Designing an antibody against a CdiI immunity protein

The surface this antibody covers lies mostly on helices of its target, a CdiI immunity protein domain-containing protein from Chryseobacterium. It mixes aromatic and aliphatic side chains with glutamines and charged residues, and takes in a short loop. The binder is an antibody Fv, made of a heavy and a light variable domain.

Target sequence: MSFEKDFPRLVQFFGAYFPDADFEDLTDEEIVSEYVSKHKKYDNYQKIIQLIKDIEKLINNIDYYWEEVGDEANRYFENSQDALKWLNMIKKELEK

Starting binder: VH: QVQLVQSGAEVKKPGASVKVSCKGSGYTFKDYFVHWVRQAPGQRLEWIGEIYPERLLIKYNQKFKGRVTLTVDISASTAYMELSSLRSEDTAVYYCARLLLQHVTYQLDIWGQGTLVTVSS VL: DVVMTQSPLSLPVTPGEPASISCRSSQSLVDEFGNTYLNWYLQKPGQSPQLLIYGGSNRFSGVPDRFSGSGSGTDFTLKISRVEAEDVGVYYCMQNSNGVVTFGQGTKVEIK

Structure prediction before any mutation:
Amino acid sequence: MSFEKDFPRLVQFFGAYFPDADFEDLTDEEIVSEYVSKHKKYDNYQKIIQLIKDIEKLINNIDYYWEEVGDEANRYFENSQDALKWLNMIKKELEK
Amino acid sequence: QVQLVQSGAEVKKPGASVKVSCKGSGYTFKDYFVHWVRQAPGQRLEWIGEIYPERLLIKYNQKFKGRVTLTVDISASTAYMELSSLRSEDTAVYYCARLLLQHVTYQLDIWGQGTLVTVSS
Amino acid sequence: DVVMTQSPLSLPVTPGEPASISCRSSQSLVDEFGNTYLNWYLQKPGQSPQLLIYGGSNRFSGVPDRFSGSGSGTDFTLKISRVEAEDVGVYYCMQNSNGVVTFGQGTKVEIK
């Protein structure tokens, strides 16, 4: 299975907004909050909803993809449950 | 099979309101944006707005803001478009369409059959 | 709003011959990832619009391979390699790059 083929929008999102863990001014929560604010400012809810639906699908299959999630988001996860916790945080921030 | 079925044709006088329904079947209605688009005789397609049923996210074309109201009844799998203060130039066929979210870009993949609204004195 | 301009507005064709329709946008329809937010629709006489091409060049499910889309940025083309009688109708380009949907004027394809 290929994470890029199964989740192309998430690959774009993680690559654009989490490319380096050395963004010293923003936490991951703040990164997502800025994304939401940018798109809500222009009433572009379609992109936010798309990402939420993709994350829901990913969470249901996290045991299979958790290492690729870490690779694409440039984050270290110890196991699938660690990645799940992170993904639930991302989803919660997108839902605000 | 996925389909959108709209309410029947309407004849209205200027100043009245019209409410067009759009019933979805064959898919999970609440999970897809519903768009509304109209076409006056001999004119291009004109976008009216969109509604996402699950979260009640609504966006209107600025041209219609203040005159159009989009609503949904999830239990009936039905979207509604109400246009108030009707004018003769509002005479058009009104379409609903489903926005497909499966691709990286967005597509209106299923359209209703259209509802003719005629506004005349 | 993004203005969409089609040419020609009327396109009489002989069956079996190719057809080409141009669509231009007032601003780029390509996002930072290279995704293109341009769709082509066909409205056959007396029918609702139906999707032909999405993302600038991808044929929608069930669309014959005689239909192809191309272009980038602000200039887009729909081609029909061999027009058939069932292809008559009005062709629209549509953009949804910024959350506000706009359509071209339409190109009426008819048999001459």

Every structure and outcome here comes from computation, so better and worse refer to predictions and never to measured affinities. Residues are numbered sequentially along each chain, without an antibody numbering scheme. Binder residues are marked heavy or light, and the others belong to the target.

At the start, heavy F33, heavy Y52 and heavy L57 gather around target I49, with Y45 alongside. Target Q46 forms hydrogen bonds with heavy E50 and light N96. The CDR-H3 loop meets R9 through its backbone, and light F33 rests against Q12 and A16. Each step alters the parent sequence, meaning the best design so far, and is judged against it.

Step 1 is light Y37->E, which is predicted to bind far better. The tyrosine in CDR-L1 only grazes target K47, whereas glutamate forms a salt bridge with it. Nearby, light E32 gains contact with Y17 and a hydrogen bond to H39, and light F33 reaches F13. The likely reading is that the lysine gains a charged partner and the loop settles more closely on the target. This variant becomes the parent sequence.

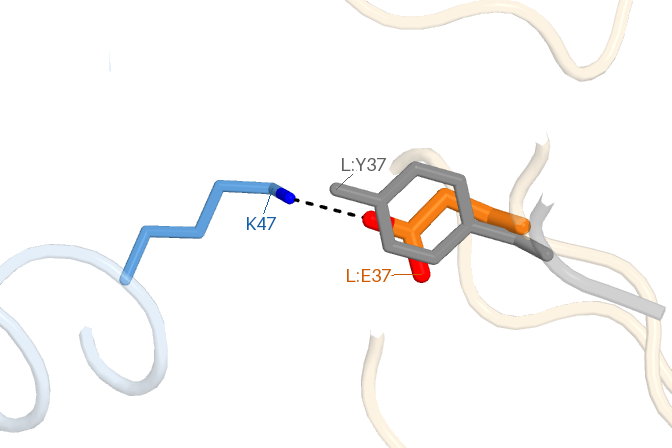
Light Y37->E beside target K47, with the old side chain in gray, the new one in orange and the target residue in blue. Here and below, any dashes link polar atoms that lie close in one sampled model; a bond that most other predictions lack is treated as absent in the text.

Step 2, heavy Y52->L, lowers predicted affinity. Either side chain in this CDR-H2 position lies against target I49, but leucine has no hydroxyl to keep the tyrosine's hydrogen bond to K53. Heavy F33 also loses its contact with I49, while heavy R55 picks one up. Hydrophobicity alone seems insufficient here, and the tyrosine stays.

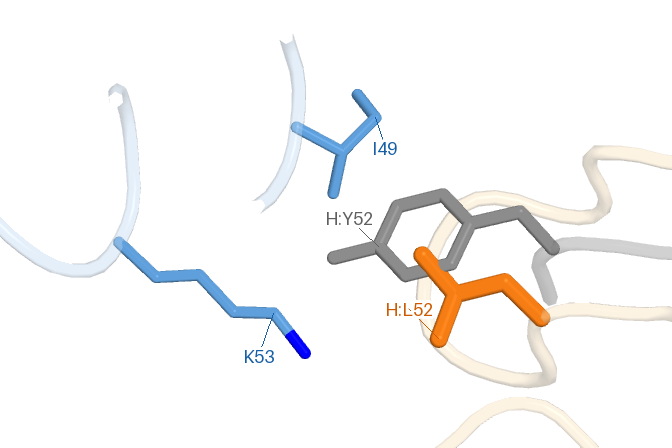
Heavy Y52->L with target I49 and K53.

In step 3, heavy L101->G is predicted to stabilize the complex. Leucine in this CDR-H3 position leans on target Q50 while its backbone forms a hydrogen bond with R9. Glycine keeps the bond and gives up the packing, so the contacts alone do not explain the gain. Perhaps the leucine crowds the site, or the loop benefits from backbone angles that glycine adopts easily. The substitution is carried forward.

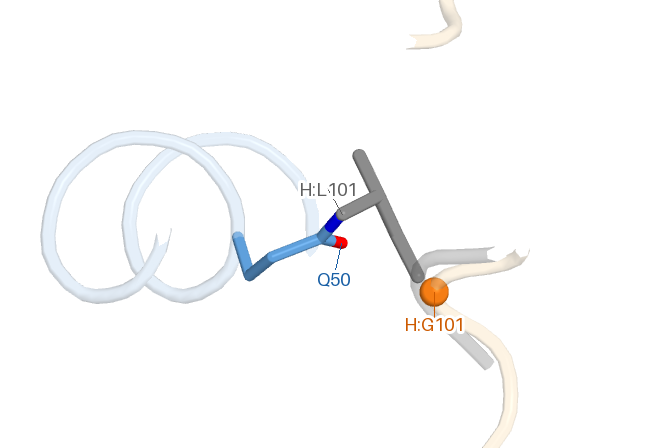
Heavy L101->G with target Q50.

Step 4, light G56->A, leaves predicted affinity about the same. Neither residue makes a lasting contact with the target from this spot in CDR-L2, so the added methyl group apparently has nothing to act on. The parent sequence is unchanged.

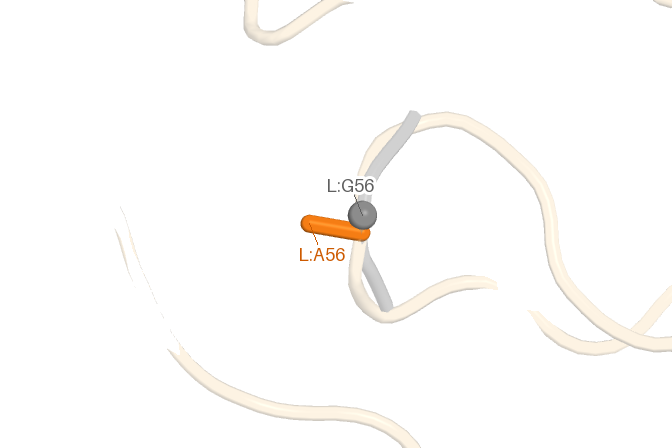
Light G56->A, with no target residue close enough to be drawn.

Step 5 tries heavy L99->N, which is predicted to bind about as well as the parent sequence. In CDR-H3, packing against target Q46 gives way to a hydrogen bond, and heavy H35 also bonds to that glutamine. Meanwhile heavy E54 loses its salt bridge to K53, and heavy V104 comes away from P8 and Q12. Gains and losses plausibly cancel, and the leucine is retained.

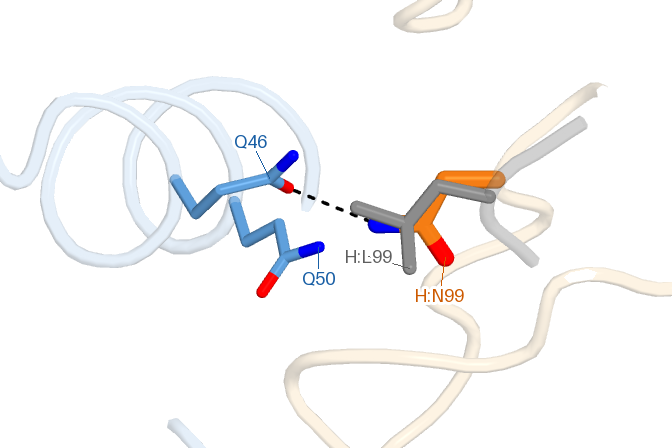
Heavy L99->N with target Q46 and Q50.

With light D31->Y in step 6, the antibody is less likely to bind, by the model. The aspartate in CDR-L1 forms a salt bridge with target K47, and tyrosine finds no stable partner in its place. Light E32 exchanges its bonds to Y17 and K38 for contact with Y35, and heavy E54 loses its salt bridge to K53. Together with step 1, this suggests that K47 is better served by carboxylates than by aromatic rings. The aspartate stays.

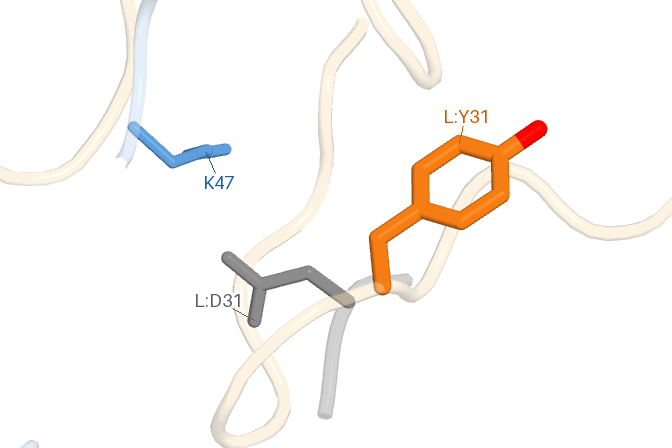
Light D31->Y with target K47.

Step 7 combines heavy Y52->T / light G99->A, and predicted affinity is far lower. In the parent sequence, the tyrosine lies against target I49 and the glycine, in CDR-L3, just brushes N44. The variant cannot be placed reliably on the target, so it offers no new contacts to interpret. Step 2 makes the missing tyrosine a reasonable suspect, but neither substitution is tested alone. Both are dropped.

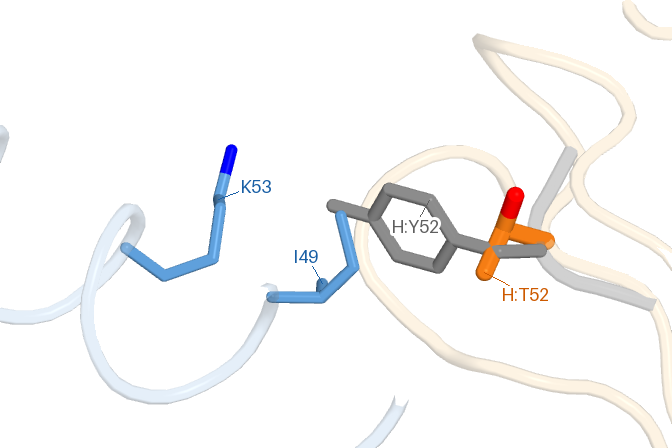
Heavy Y52->T with target I49 and K53, the variant laid onto the pose of the parent sequence.

In step 8, light G99->I makes little difference to predicted binding. The glycine's faint contact with target N44 goes, and isoleucine establishes no regular contact of its own. Tolerance of this much bulk points, indirectly, to the heavy chain substitution as the trouble in step 7. The parent sequence keeps glycine.

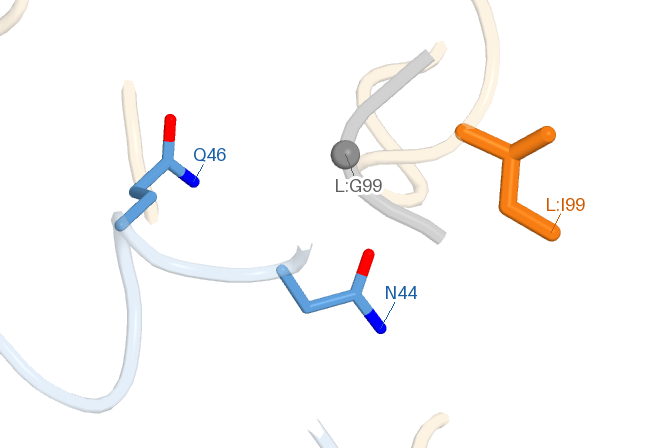
Light G99->I with target N44 and Q46.

Step 9, heavy F33->S / light E32->Q, is predicted to destabilize the complex greatly. Beforehand, the phenylalanine in CDR-H1 covers target Q46 and I49, while the glutamate in CDR-L1 has hydrogen bonds to Y17 and H39 and a salt bridge to K38. Afterward, serine bonds to Q50, glutamine bonds to target E34, and the antibody sits differently. Heavy D31 moves from K53 to R9, heavy R55 loses its salt bridge to E95, and heavy L57 leaves I49. The new contacts appear to be poor compensation, although the loss cannot be divided between the substitutions. Neither is kept.

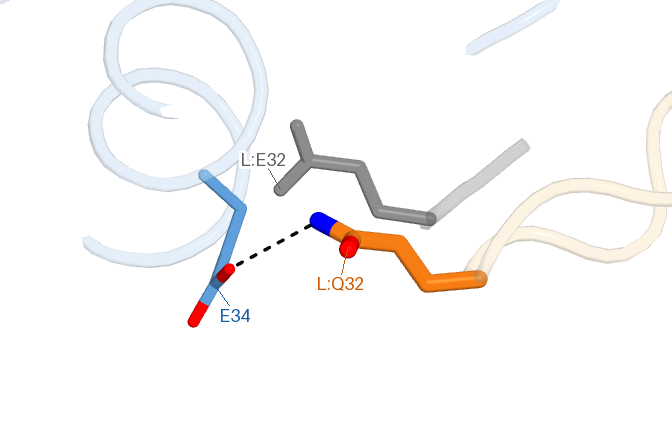
Light E32->Q with target E34, the earlier binder laid onto the new pose.

Step 10 makes the single substitution heavy F33->V, which is predicted to bind far worse. Valine scarcely reaches target Q46 and no longer meets I49. New hydrogen bonds from heavy E50 to Y45 and from heavy Y52 to K53 do not make up the difference. Since valine is also hydrophobic, the position probably needs the reach and broad face of the ring. Phenylalanine remains.

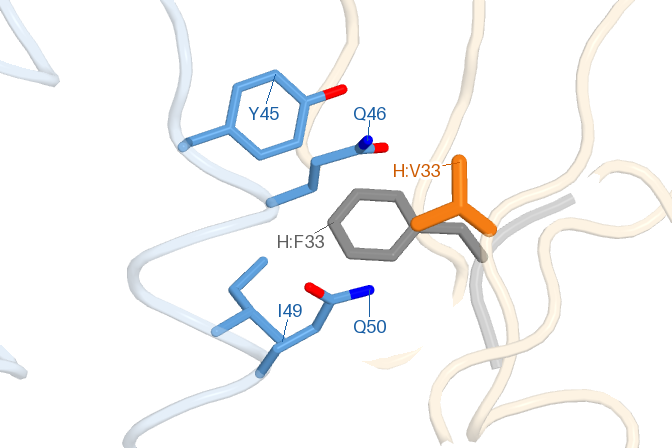
Heavy F33->V with target Y45, Q46, I49 and Q50.

Step 11 pairs heavy Y106->L / light E37->D, and predicted affinity is higher. In CDR-H3, leucine keeps the tyrosine's packing against target Q46 and Q50 but no longer touches K47. Aspartate preserves the salt bridge to K47 with a shorter side chain. Removing the ring may give the lysine more room, or the shorter acid may lose less freedom on binding, but the gain can only be assigned to the pair. Both enter the parent sequence.

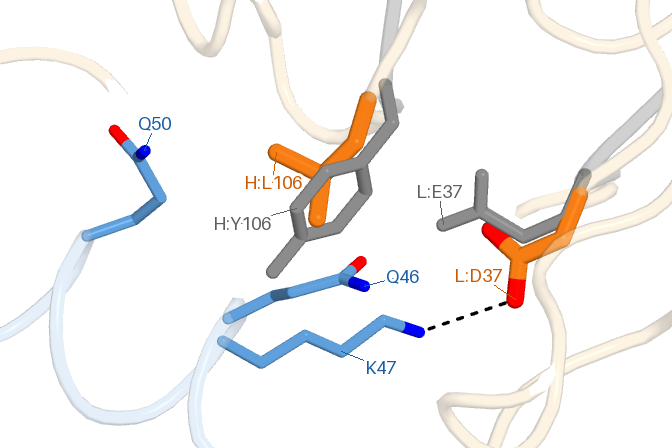
Heavy Y106->L / light E37->D with target Q46, K47 and Q50.

In step 12, light F33->W makes the antibody much less likely to bind, by the model. Phenylalanine in CDR-L1 nestles among target Q12, F13, A16 and Y17. Tryptophan loses A16 and extends to R9, Y35, K47 and L51, while light E32 loses its hydrogen bond to Y17. Touching more of the target need not mean fitting it better, and the larger ring probably strains a snug site. It is not adopted.

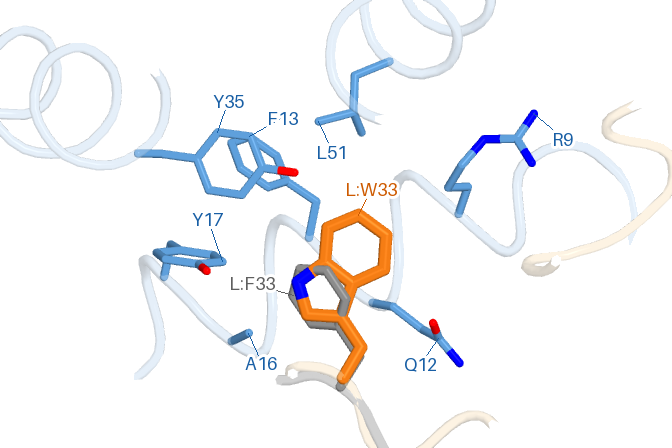
Light F33->W among target R9, Q12, F13, A16, Y17, Y35 and L51.

Step 13, heavy H103->E, leaves the predicted stability of the complex essentially unchanged. This CDR-H3 residue bonds to target R9 through its backbone, which glutamate can supply just as histidine does. Elsewhere, heavy K59 gains a hydrogen bond to the backbone of D43 and heavy F33 loses contact with Y45. Histidine stays in the parent sequence.

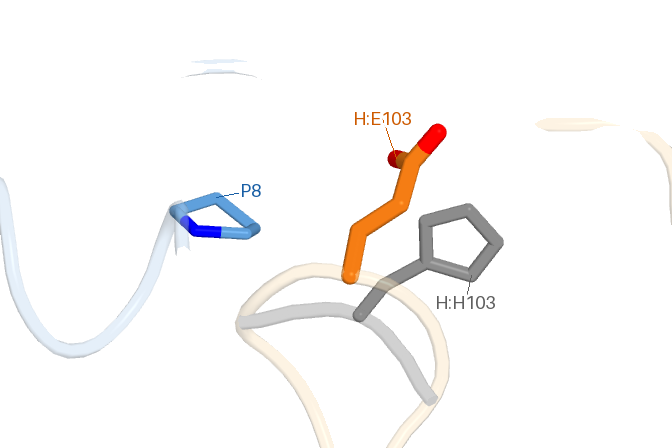
Heavy H103->E with target P8.

Step 14 brings in light N98->L, with about the same predicted affinity. Asparagine in CDR-L3 only skims target Y42 and N44, whereas leucine settles against Y42. Heavy F33 loses its contact with Y45, which may offset that gain. The substitution is not carried forward.

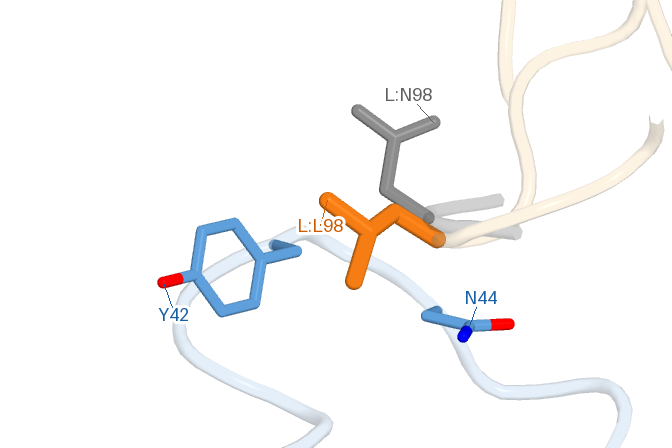
Light N98->L with target Y42 and N44.

In step 15, heavy L57->W is predicted to destabilize the complex. Leucine in CDR-H2 spans target Y45 and I49. Tryptophan keeps Y45 but meets D43 in place of I49, and a charged loop residue is presumably a poorer neighbor for a large nonpolar ring. The parent sequence keeps leucine.

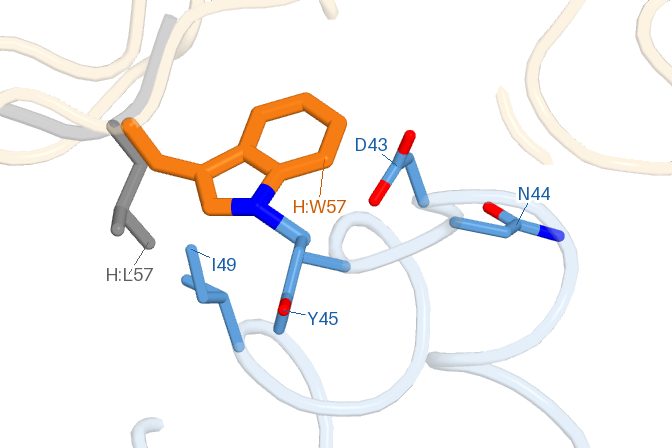
Heavy L57->W with target D43, N44, Y45 and I49.

Step 16, heavy G101->L / light N98->L, is predicted to bind far worse. The heavy chain leucine again presses on target Q50 and keeps the backbone bond to R9. The light chain leucine meets Y42, and heavy F33 loses Y45. Because the light substitution alone is neutral in step 14, the leucine in CDR-H3 is the likely cause. Neither is retained.

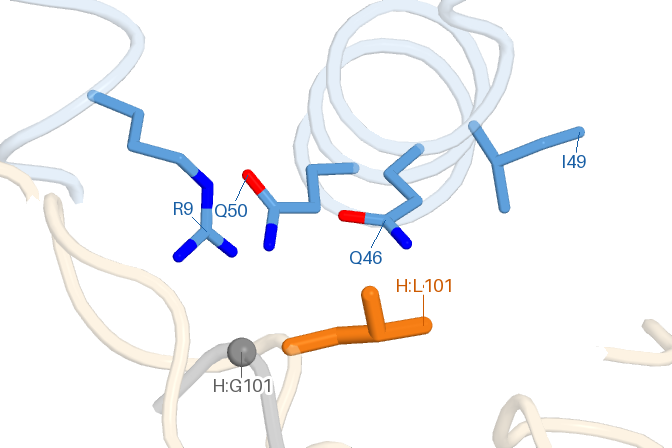
Heavy G101->L with target R9, Q46, I49 and Q50.

For step 17, heavy G101->L / heavy H103->E, predicted affinity is lower. Both positions keep their backbone bonds to target R9, and both now engage Q50, the leucine by packing and the glutamate through its backbone. Heavy K59 gains a bond to the backbone of D43, and light N98 rests on Y42. The drop is milder than in step 16, so glutamate may soften the cost of leucine. The parent sequence stands.

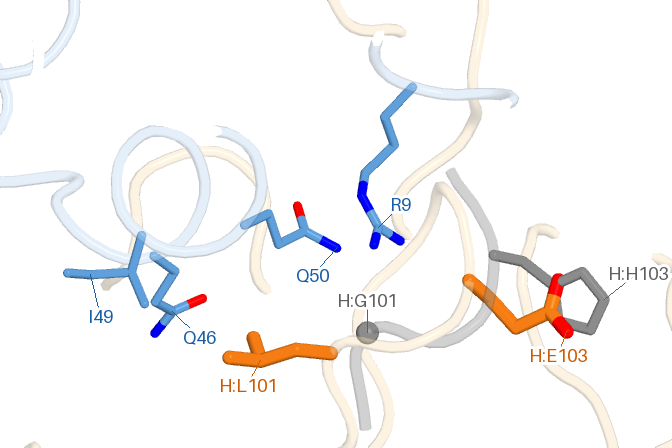
Heavy G101->L / heavy H103->E with target R9, Q46, I49 and Q50.

Step 18 tests heavy G101->L alone, and it is predicted to destabilize the complex strongly. The backbone bond to target R9 persists, leucine lies against Q50, and heavy H103 gains a backbone bond to Q50. These contacts reveal no obvious defect, yet the result isolates the leucine and agrees in direction with step 3. Crowding or loop strain remains a plausible explanation, and glycine is kept.

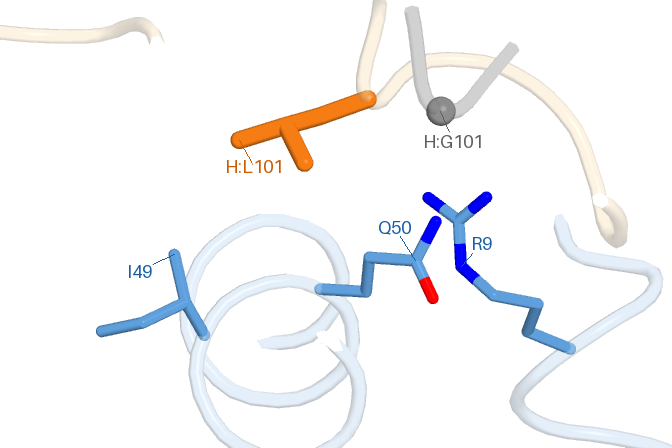
Heavy G101->L with target R9, I49 and Q50.

The best design overall is the one from step 11, which is predicted to bind far better than the start and has a confidently modelled interface. Its net substitutions are heavy L101->G / heavy Y106->L / light Y37->D, with the aspartate reached by way of glutamate.

Final binder: VH: QVQLVQSGAEVKKPGASVKVSCKGSGYTFKDYFVHWVRQAPGQRLEWIGEIYPERLLIKYNQKFKGRVTLTVDISASTAYMELSSLRSEDTAVYYCARLLGQHVTLQLDIWGQGTLVTVSS VL: DVVMTQSPLSLPVTPGEPASISCRSSQSLVDEFGNTDLNWYLQKPGQSPQLLIYGGSNRFSGVPDRFSGSGSGTDFTLKISRVEAEDVGVYYCMQNSNGVVTFGQGTKVEIK

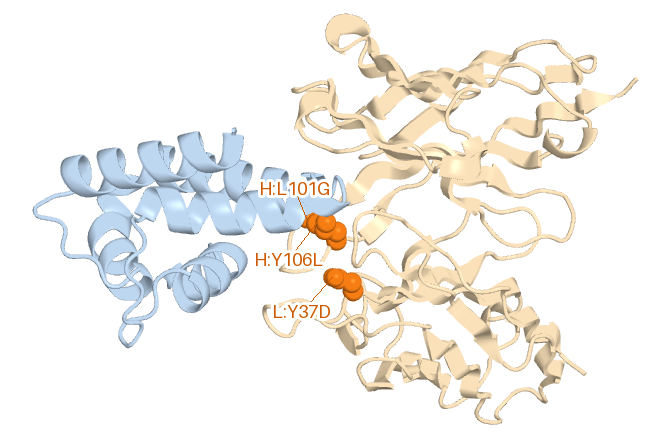
The whole final complex, with the target in pale blue, the binder in pale orange and the side chains that differ from the start as orange spheres.

Against this target, the predictions favor acidic side chains around K47, supplied by aspartate at light 31 and aspartate or glutamate at light 37. Tyrosine does worse at both. In the same loop they favor phenylalanine at light 33, fitted against Q12, F13, A16 and Y17. Neighboring light E32 pairs with K38, though its contribution is never isolated.

On the heavy chain, the predictions favor phenylalanine at 33, tyrosine at 52 and leucine at 57, which together cover the target's Y45, Q46 and I49. CDR-H3 holds R9 through its backbone and does best with glycine at heavy 101. Leucine at heavy 106 suits Q46 and Q50, at least alongside aspartate at light 37.

Light 56, 98 and 99 and heavy 99 and 103 tolerate the single substitutions tried, with no predicted gain. The changes to avoid, by the model, are replacing the aromatic rings over I49 with smaller side chains, removing an acid beside K47, restoring leucine at heavy 101, and enlarging light 33 or heavy 57 to tryptophan.